Reading the interface between a minibinder and a STAS domain

The surface this binder covers is mostly helical, with hydrophobic side chains set among polar and charged ones. It belongs to a STAS domain-containing protein from Thiomicrospira, and the 86-residue minibinder meets it with its third and fourth helices. All structures and binding effects here are computed, and only experiments could confirm them.

Target sequence: MSSQVTLPENLTIHHINDHFAELKQSILSENENLVFDAGQIDSIDTSGLQMLLALVENLKSREVSFNWQNVNSTLKDNALNIGLVSQLQLQ

Starting binder: DEEEIYEKLIDAAADAVIEKLKKMGLSDRLFKKFNAEYIRSIFELAVEFFPESGDSEEEIIRILKLFAKVLIRFAKKKKKKEEEEQ

A model of the two together, with the target as the first chain:
């Protein structure tokens, strides 16, 4: 059974510390399949994109598969603008 | 000890990015956004996942290089956008 991790509304430098420990714990406890729910993301900056990259790189290093649900234009457009679509597996 | 090594790697990566940003000719406004404290916070985030894994120094260097590339891409995109608005 896959686990779902819901990403918060604000993935910006000022809010990352509020959510990072919880998100880190959620993905480090999973060893099988993980689903990121991006539907609530309302704002994201480069620090938020790099937090997502850190989460994804950890999953990749442990060979844990993951996919995305409810990807909106906020996430997709910002990832495209910085060239992270492939690395985050948003294709 | 191990934490001291990670701090030195983060400092080296941050200094390299700062020097690259200086050579790019960023406006004062953009350079204030990509300041040393901000850049360090990104690298600290990247390292947060690796303190307890074995073979971690090589992996941390790989991750720091990846994050540095992304920071540089972001700065380039912001510079281009700012130039288009002028």

Each design is compared with the parent sequence, meaning the best one so far. Target residues are labelled as such, and all others belong to the binder.

Q: What does L45T/E59H/F74Q do? L45 in helix 3 lies against target F20 and M51. In helix 4, E59 grazes target S61, and F74 covers target T46 and I82.

A: Computed binding goes down, and the binder cannot be placed reliably. Making two hydrophobic contacts polar is a plausible cause, though the three mutations cannot be separated.

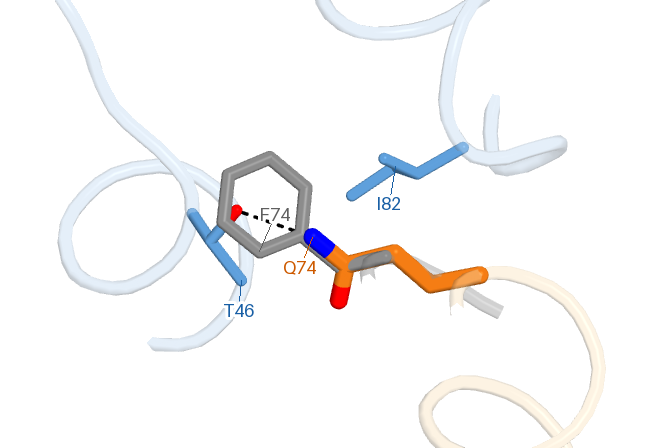
F74Q beside target T46 and I82, with the old side chain gray, the new one orange and target residues blue. Throughout, dashed lines are the polar contacts of just the one model drawn; some don't hold up in repeat predictions, and the text doesn't count them.

Q: What about L45Q/V70Q, which changes the same leucine and a helix 4 valine touching target Q50 and L84?

A: This design ranks far lower, with an uncertain binding mode. Glutamine's polar amide probably substitutes poorly for hydrocarbon at one or both sites.

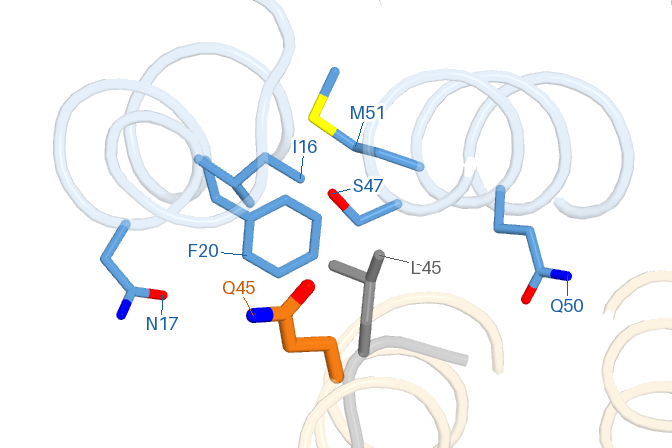
L45Q laid onto the parent's pose, near target I16, F20 and M51.

Q: F74Y adds a hydroxyl to the ring over target T46 and I82. Does it matter?

A: Predicted affinity is essentially unchanged, and the parent keeps F74. Tyrosine touches the same residues, suggesting that the shared ring does the work.

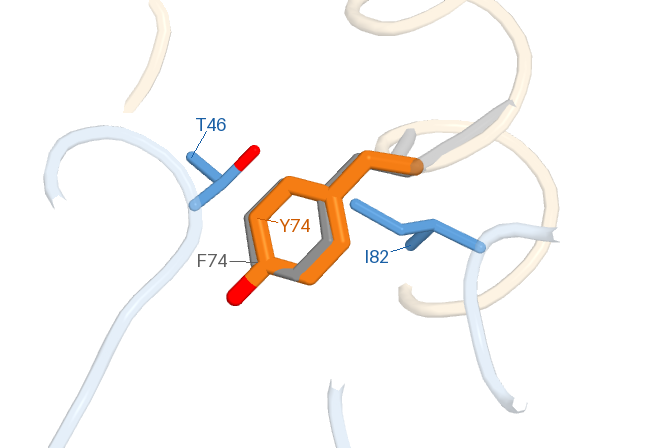
F74Y next to target T46 and I82.

Q: L66 in helix 4 rests on target L53 and E57. How does L66F fare?

A: It ranks lower, and no dependable complex emerges. The bulky, rigid ring may not fit here.

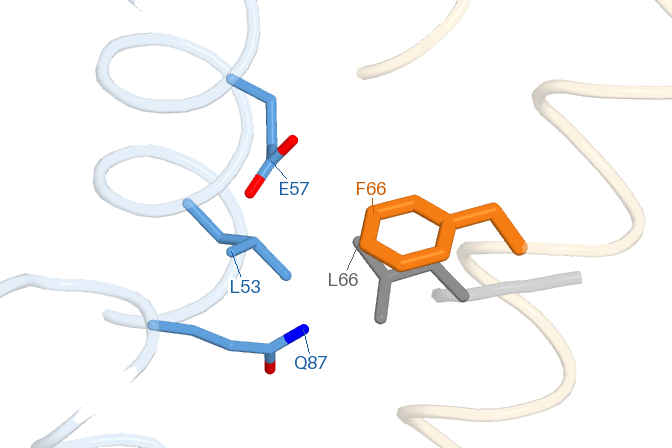
L66F with target L53, E57 and Q87.

Q: What follows from E48D/F49L in helix 3? E48 touches target F20 and forms a salt bridge and a backbone hydrogen bond with target K24. F49 sits among target F20, K24, A54 and L55.

A: Computed binding goes up, and this becomes the parent sequence. D48 keeps those interactions and also packs against target K24. L49 retains the ring's partners and adds target N58, including a hydrogen bond from its own backbone. Smaller side chains may let the helix settle closer, but neither mutation can be credited alone.

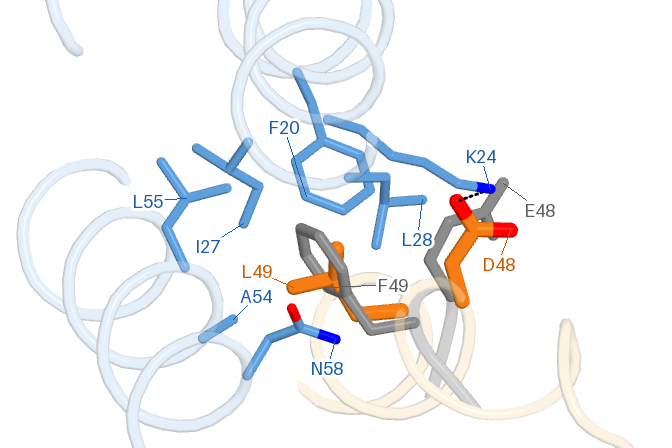
E48D/F49L among target F20, K24, A54, L55 and N58.

Q: L71 in helix 4 only brushes target Q50. What happens with L71K?

A: Predicted affinity is far lower, and the binder's placement is in doubt. So faint a contact does not explain this, though the leucine might support the binder's own fold.

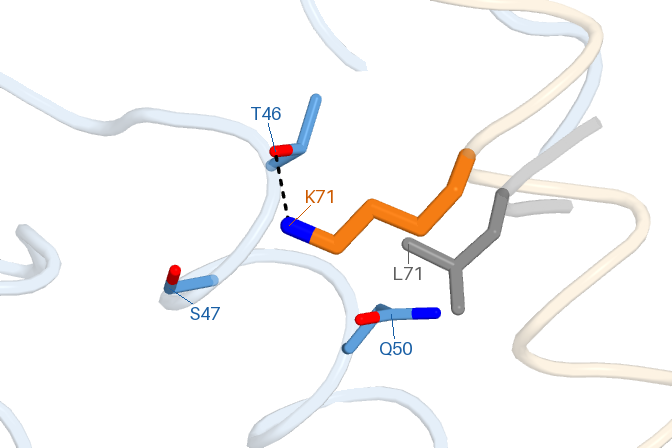
L71K near target T46, S47 and Q50.

Q: How does A46M/E59V compare? A46 in helix 3 just reaches target A54, as E59 does target S61.

A: The pair ranks lower. M46 makes fuller contact with target A54, while V59 has no lasting partner. Either mutation could be responsible, and added contact evidently guarantees no gain.

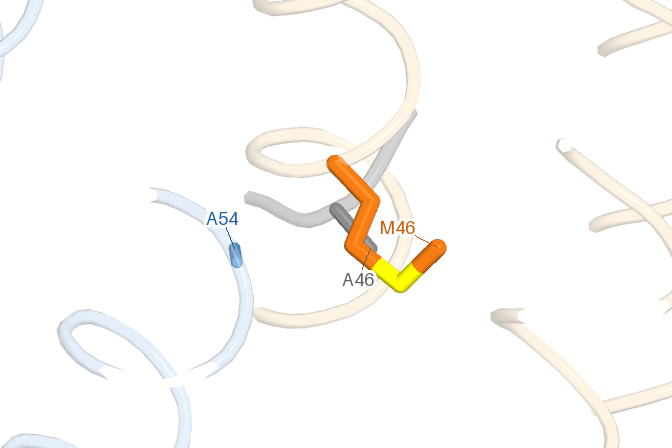
A46M facing target A54.

Q: F67 in helix 4 lies across target Q50, L53 and A54. What does F67L bring?

A: Computed binding goes up sharply, so F67L joins the parent sequence. L67 stays against target Q50 and L53, and its backbone hydrogen-bonds to that glutamine. Elsewhere, Y38 gains a hydrogen bond to target S47 and E59 meets target S61, while some other packing is lost. The smaller leucine probably lets the binder reseat itself.

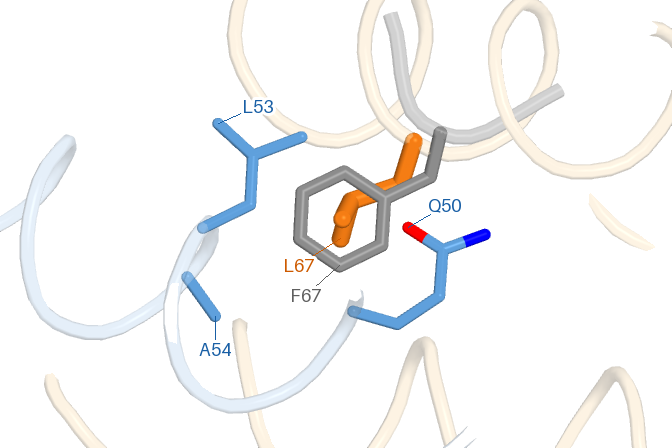
F67L against target Q50, L53 and A54.

Q: What is the effect of L45I/L71P/K77Q? L45 now rests on target F20, L71 skims target Q50, and K77 in helix 4 hydrogen-bonds to the backbone of target N81.

A: The design ranks far lower. All three contacts survive and I45 adds target I16, but the hydrogen bonds from Y38 to target S47 and from the D48 backbone to target K24 disappear. Proline, which disrupts helices, is a likely but unproven culprit.

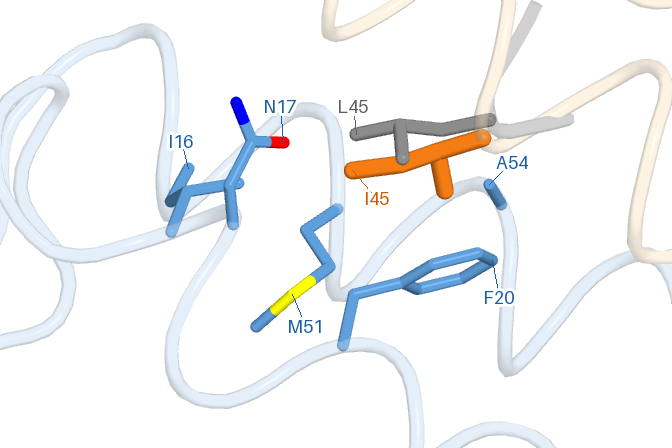
L45I near target I16, F20 and M51.

Q: And E59T/R73Y? E59 touches target S61, while R73 in helix 4 leans on target I82 and hydrogen-bonds to its backbone.

A: Predicted affinity is much lower. Y73 still touches target I82 but lacks the hydrogen bond, and T59 loses steady contact. Both losses may contribute.

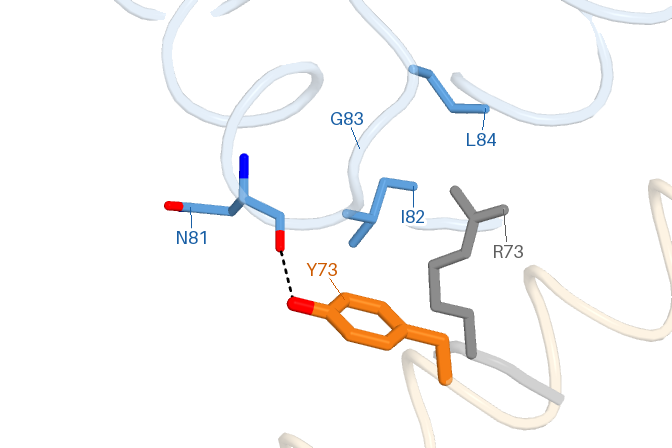
R73Y beside target N81, I82, G83 and L84.

Q: E52 sits in a loop without consistent target contact. What does E52S do?

A: Computed binding goes down. Serine finds no partner either, so local contacts offer no explanation. Farther away, some packing is gained, while Y38 loses its hydrogen bond to target S47 and E59 leaves target S61.

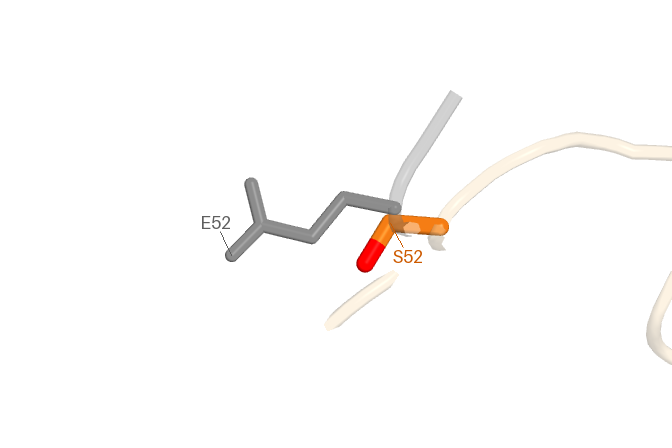
E52S, with no target residue close enough to draw.

Q: How does helix 3 respond to Y38D/S41Q/I42V? Y38 touches target I13 and hydrogen-bonds to target S47, S41 has no regular partner, and I42 meets target Q50.

A: This design ranks higher, and all three mutations enter the parent sequence. D38 keeps only the target I13 contact, Q41 hydrogen-bonds to target N17, and V42 touches target S47 and Q50. L45 also gains target I16 and M51, and F50 gains target N58, although helix 4 sheds some contacts. Glutamine's reach and reduced bulk nearby may both help.

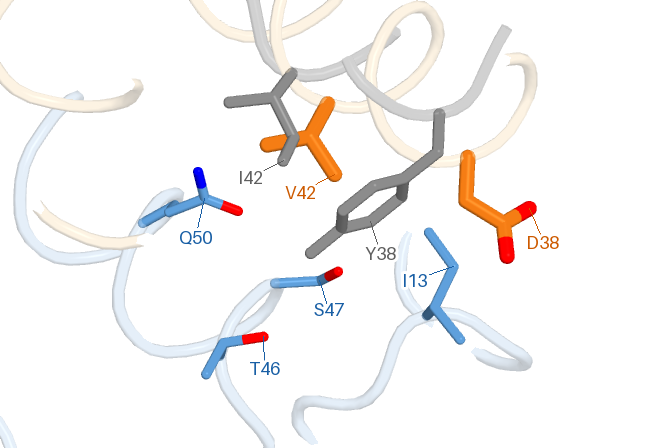
Y38D/I42V with target I13, T46, S47 and Q50.

Q: L66 now rests only on target E57. What comes of L66E?

A: The ranking hardly moves, and the parent keeps L66. E66 hydrogen-bonds to target Q87, perhaps offsetting the lost packing.

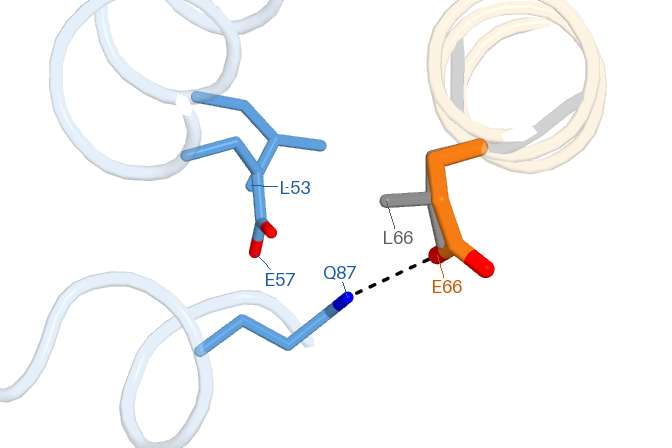
L66E near target L53, E57 and Q87.

Q: F50, in the loop after helix 3, lies against target N58. How does F50E fare?

A: Computed binding goes down steeply. E50 scarcely reaches target N58, and packing on target M51 and N81 is lost elsewhere. The ring may brace the loop in a way a charged side chain cannot.

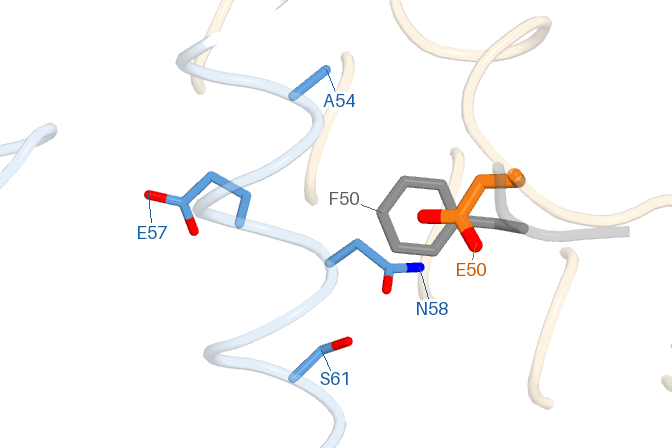
F50E beside target A54, E57, N58 and S61.

Q: What about L49Y/R62E/L71M? L49 occupies the site around target F20, A54 and L55, R62 in helix 4 forms a salt bridge with target E57, and L71 now packs against target Q50.

A: Predicted affinity is far lower, with no trustworthy bound arrangement. Tyrosine may crowd the site and E62 may repel target E57, but the individual effects are unknown.

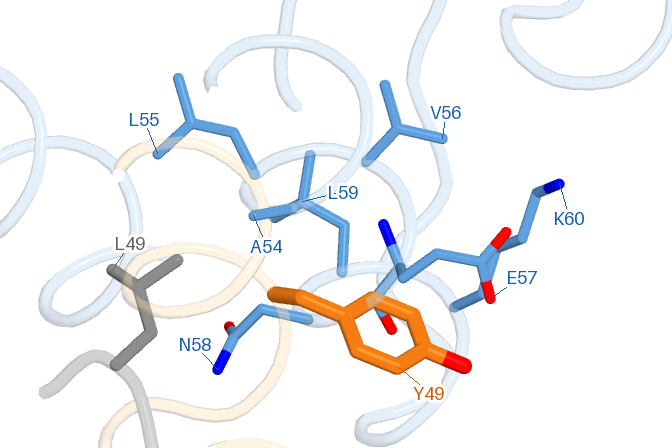
L49Y laid onto the parent's pose, near target A54, L55 and N58.

Q: What does R62N/L66N/K77T do? R62 and L66 both engage target E57, and K77 touches and hydrogen-bonds to target N81.

A: It ranks lower. The salt bridge is gone, N66 only grazes target L53 and E57, and T77 hardly reaches target N81. These small polar side chains probably cannot span the gap as well.

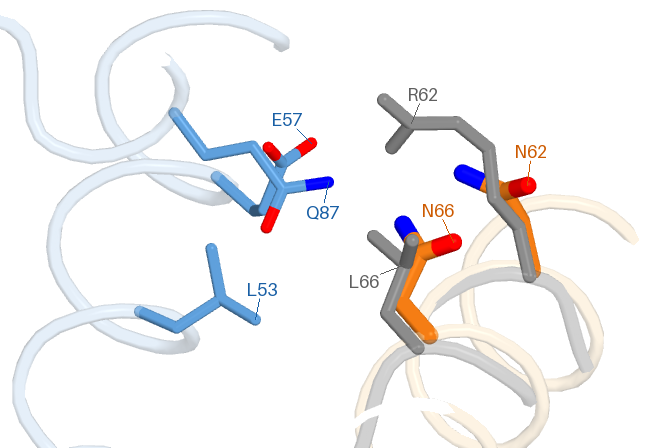
R62N/L66N with target L53, E57 and Q87.

Q: How does E52S behave in the current parent sequence, where E52 still has no steady target partner?

A: Computed binding stays about level, and E52 is kept. Serine again makes no lasting contact. Its earlier penalty apparently depends on the surrounding sequence.

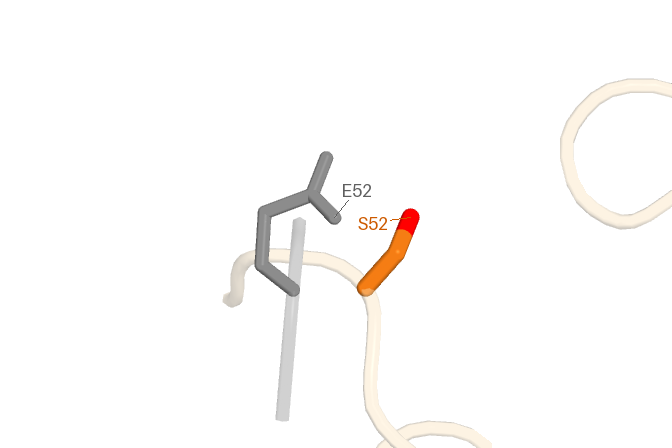
E52S, shown without target residues because none is near enough.

The best design overall carries Y38D/S41Q/I42V/E48D/F49L/F67L. It ranks far higher than the start, and its interface is confidently predicted.

Final binder: DEEEIYEKLIDAAADAVIEKLKKMGLSDRLFKKFNAEDIRQVFELAVDLFPESGDSEEEIIRILKLLAKVLIRFAKKKKKKEEEEQ

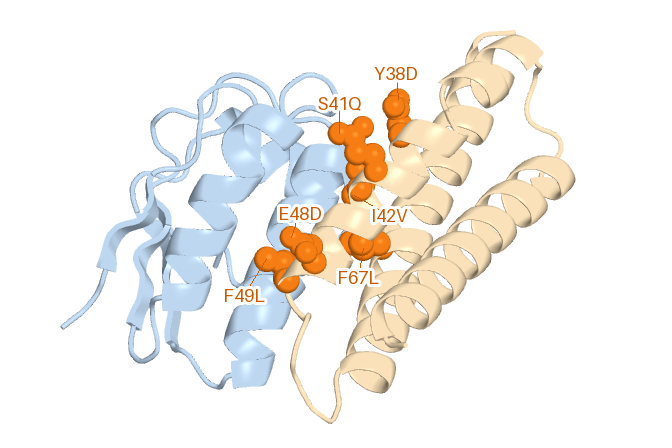
The final complex, with the target pale blue, the binder pale orange and side chains that differ from the start as orange spheres.

Against this target, the predictions favor a center of moderately sized aliphatic side chains: L45 and L49 around target F20, M51 and L55, and V42, L67 and V70 around target Q50. Leucine over phenylalanine at 67 is the clearest preference, and the same swap at 49 is favored together with D48. An aromatic ring suits position 50, and either phenylalanine or tyrosine serves at 74, over target T46 and I82.

Around that center, the favored design supplies polar partners: D48 for target K24, R62 for target E57, Q41 for target N17, and the long R73 and K77 for the backbone of target I82 and N81, although the evidence for these comes from combined mutations. Position 66 accepts leucine or glutamate. The predictions argue against phenylalanine at 66, glutamate at 50 and lysine at 71, and against combinations that make the hydrophobic contacts polar, put proline in helix 4 or remove the salt bridge to target E57.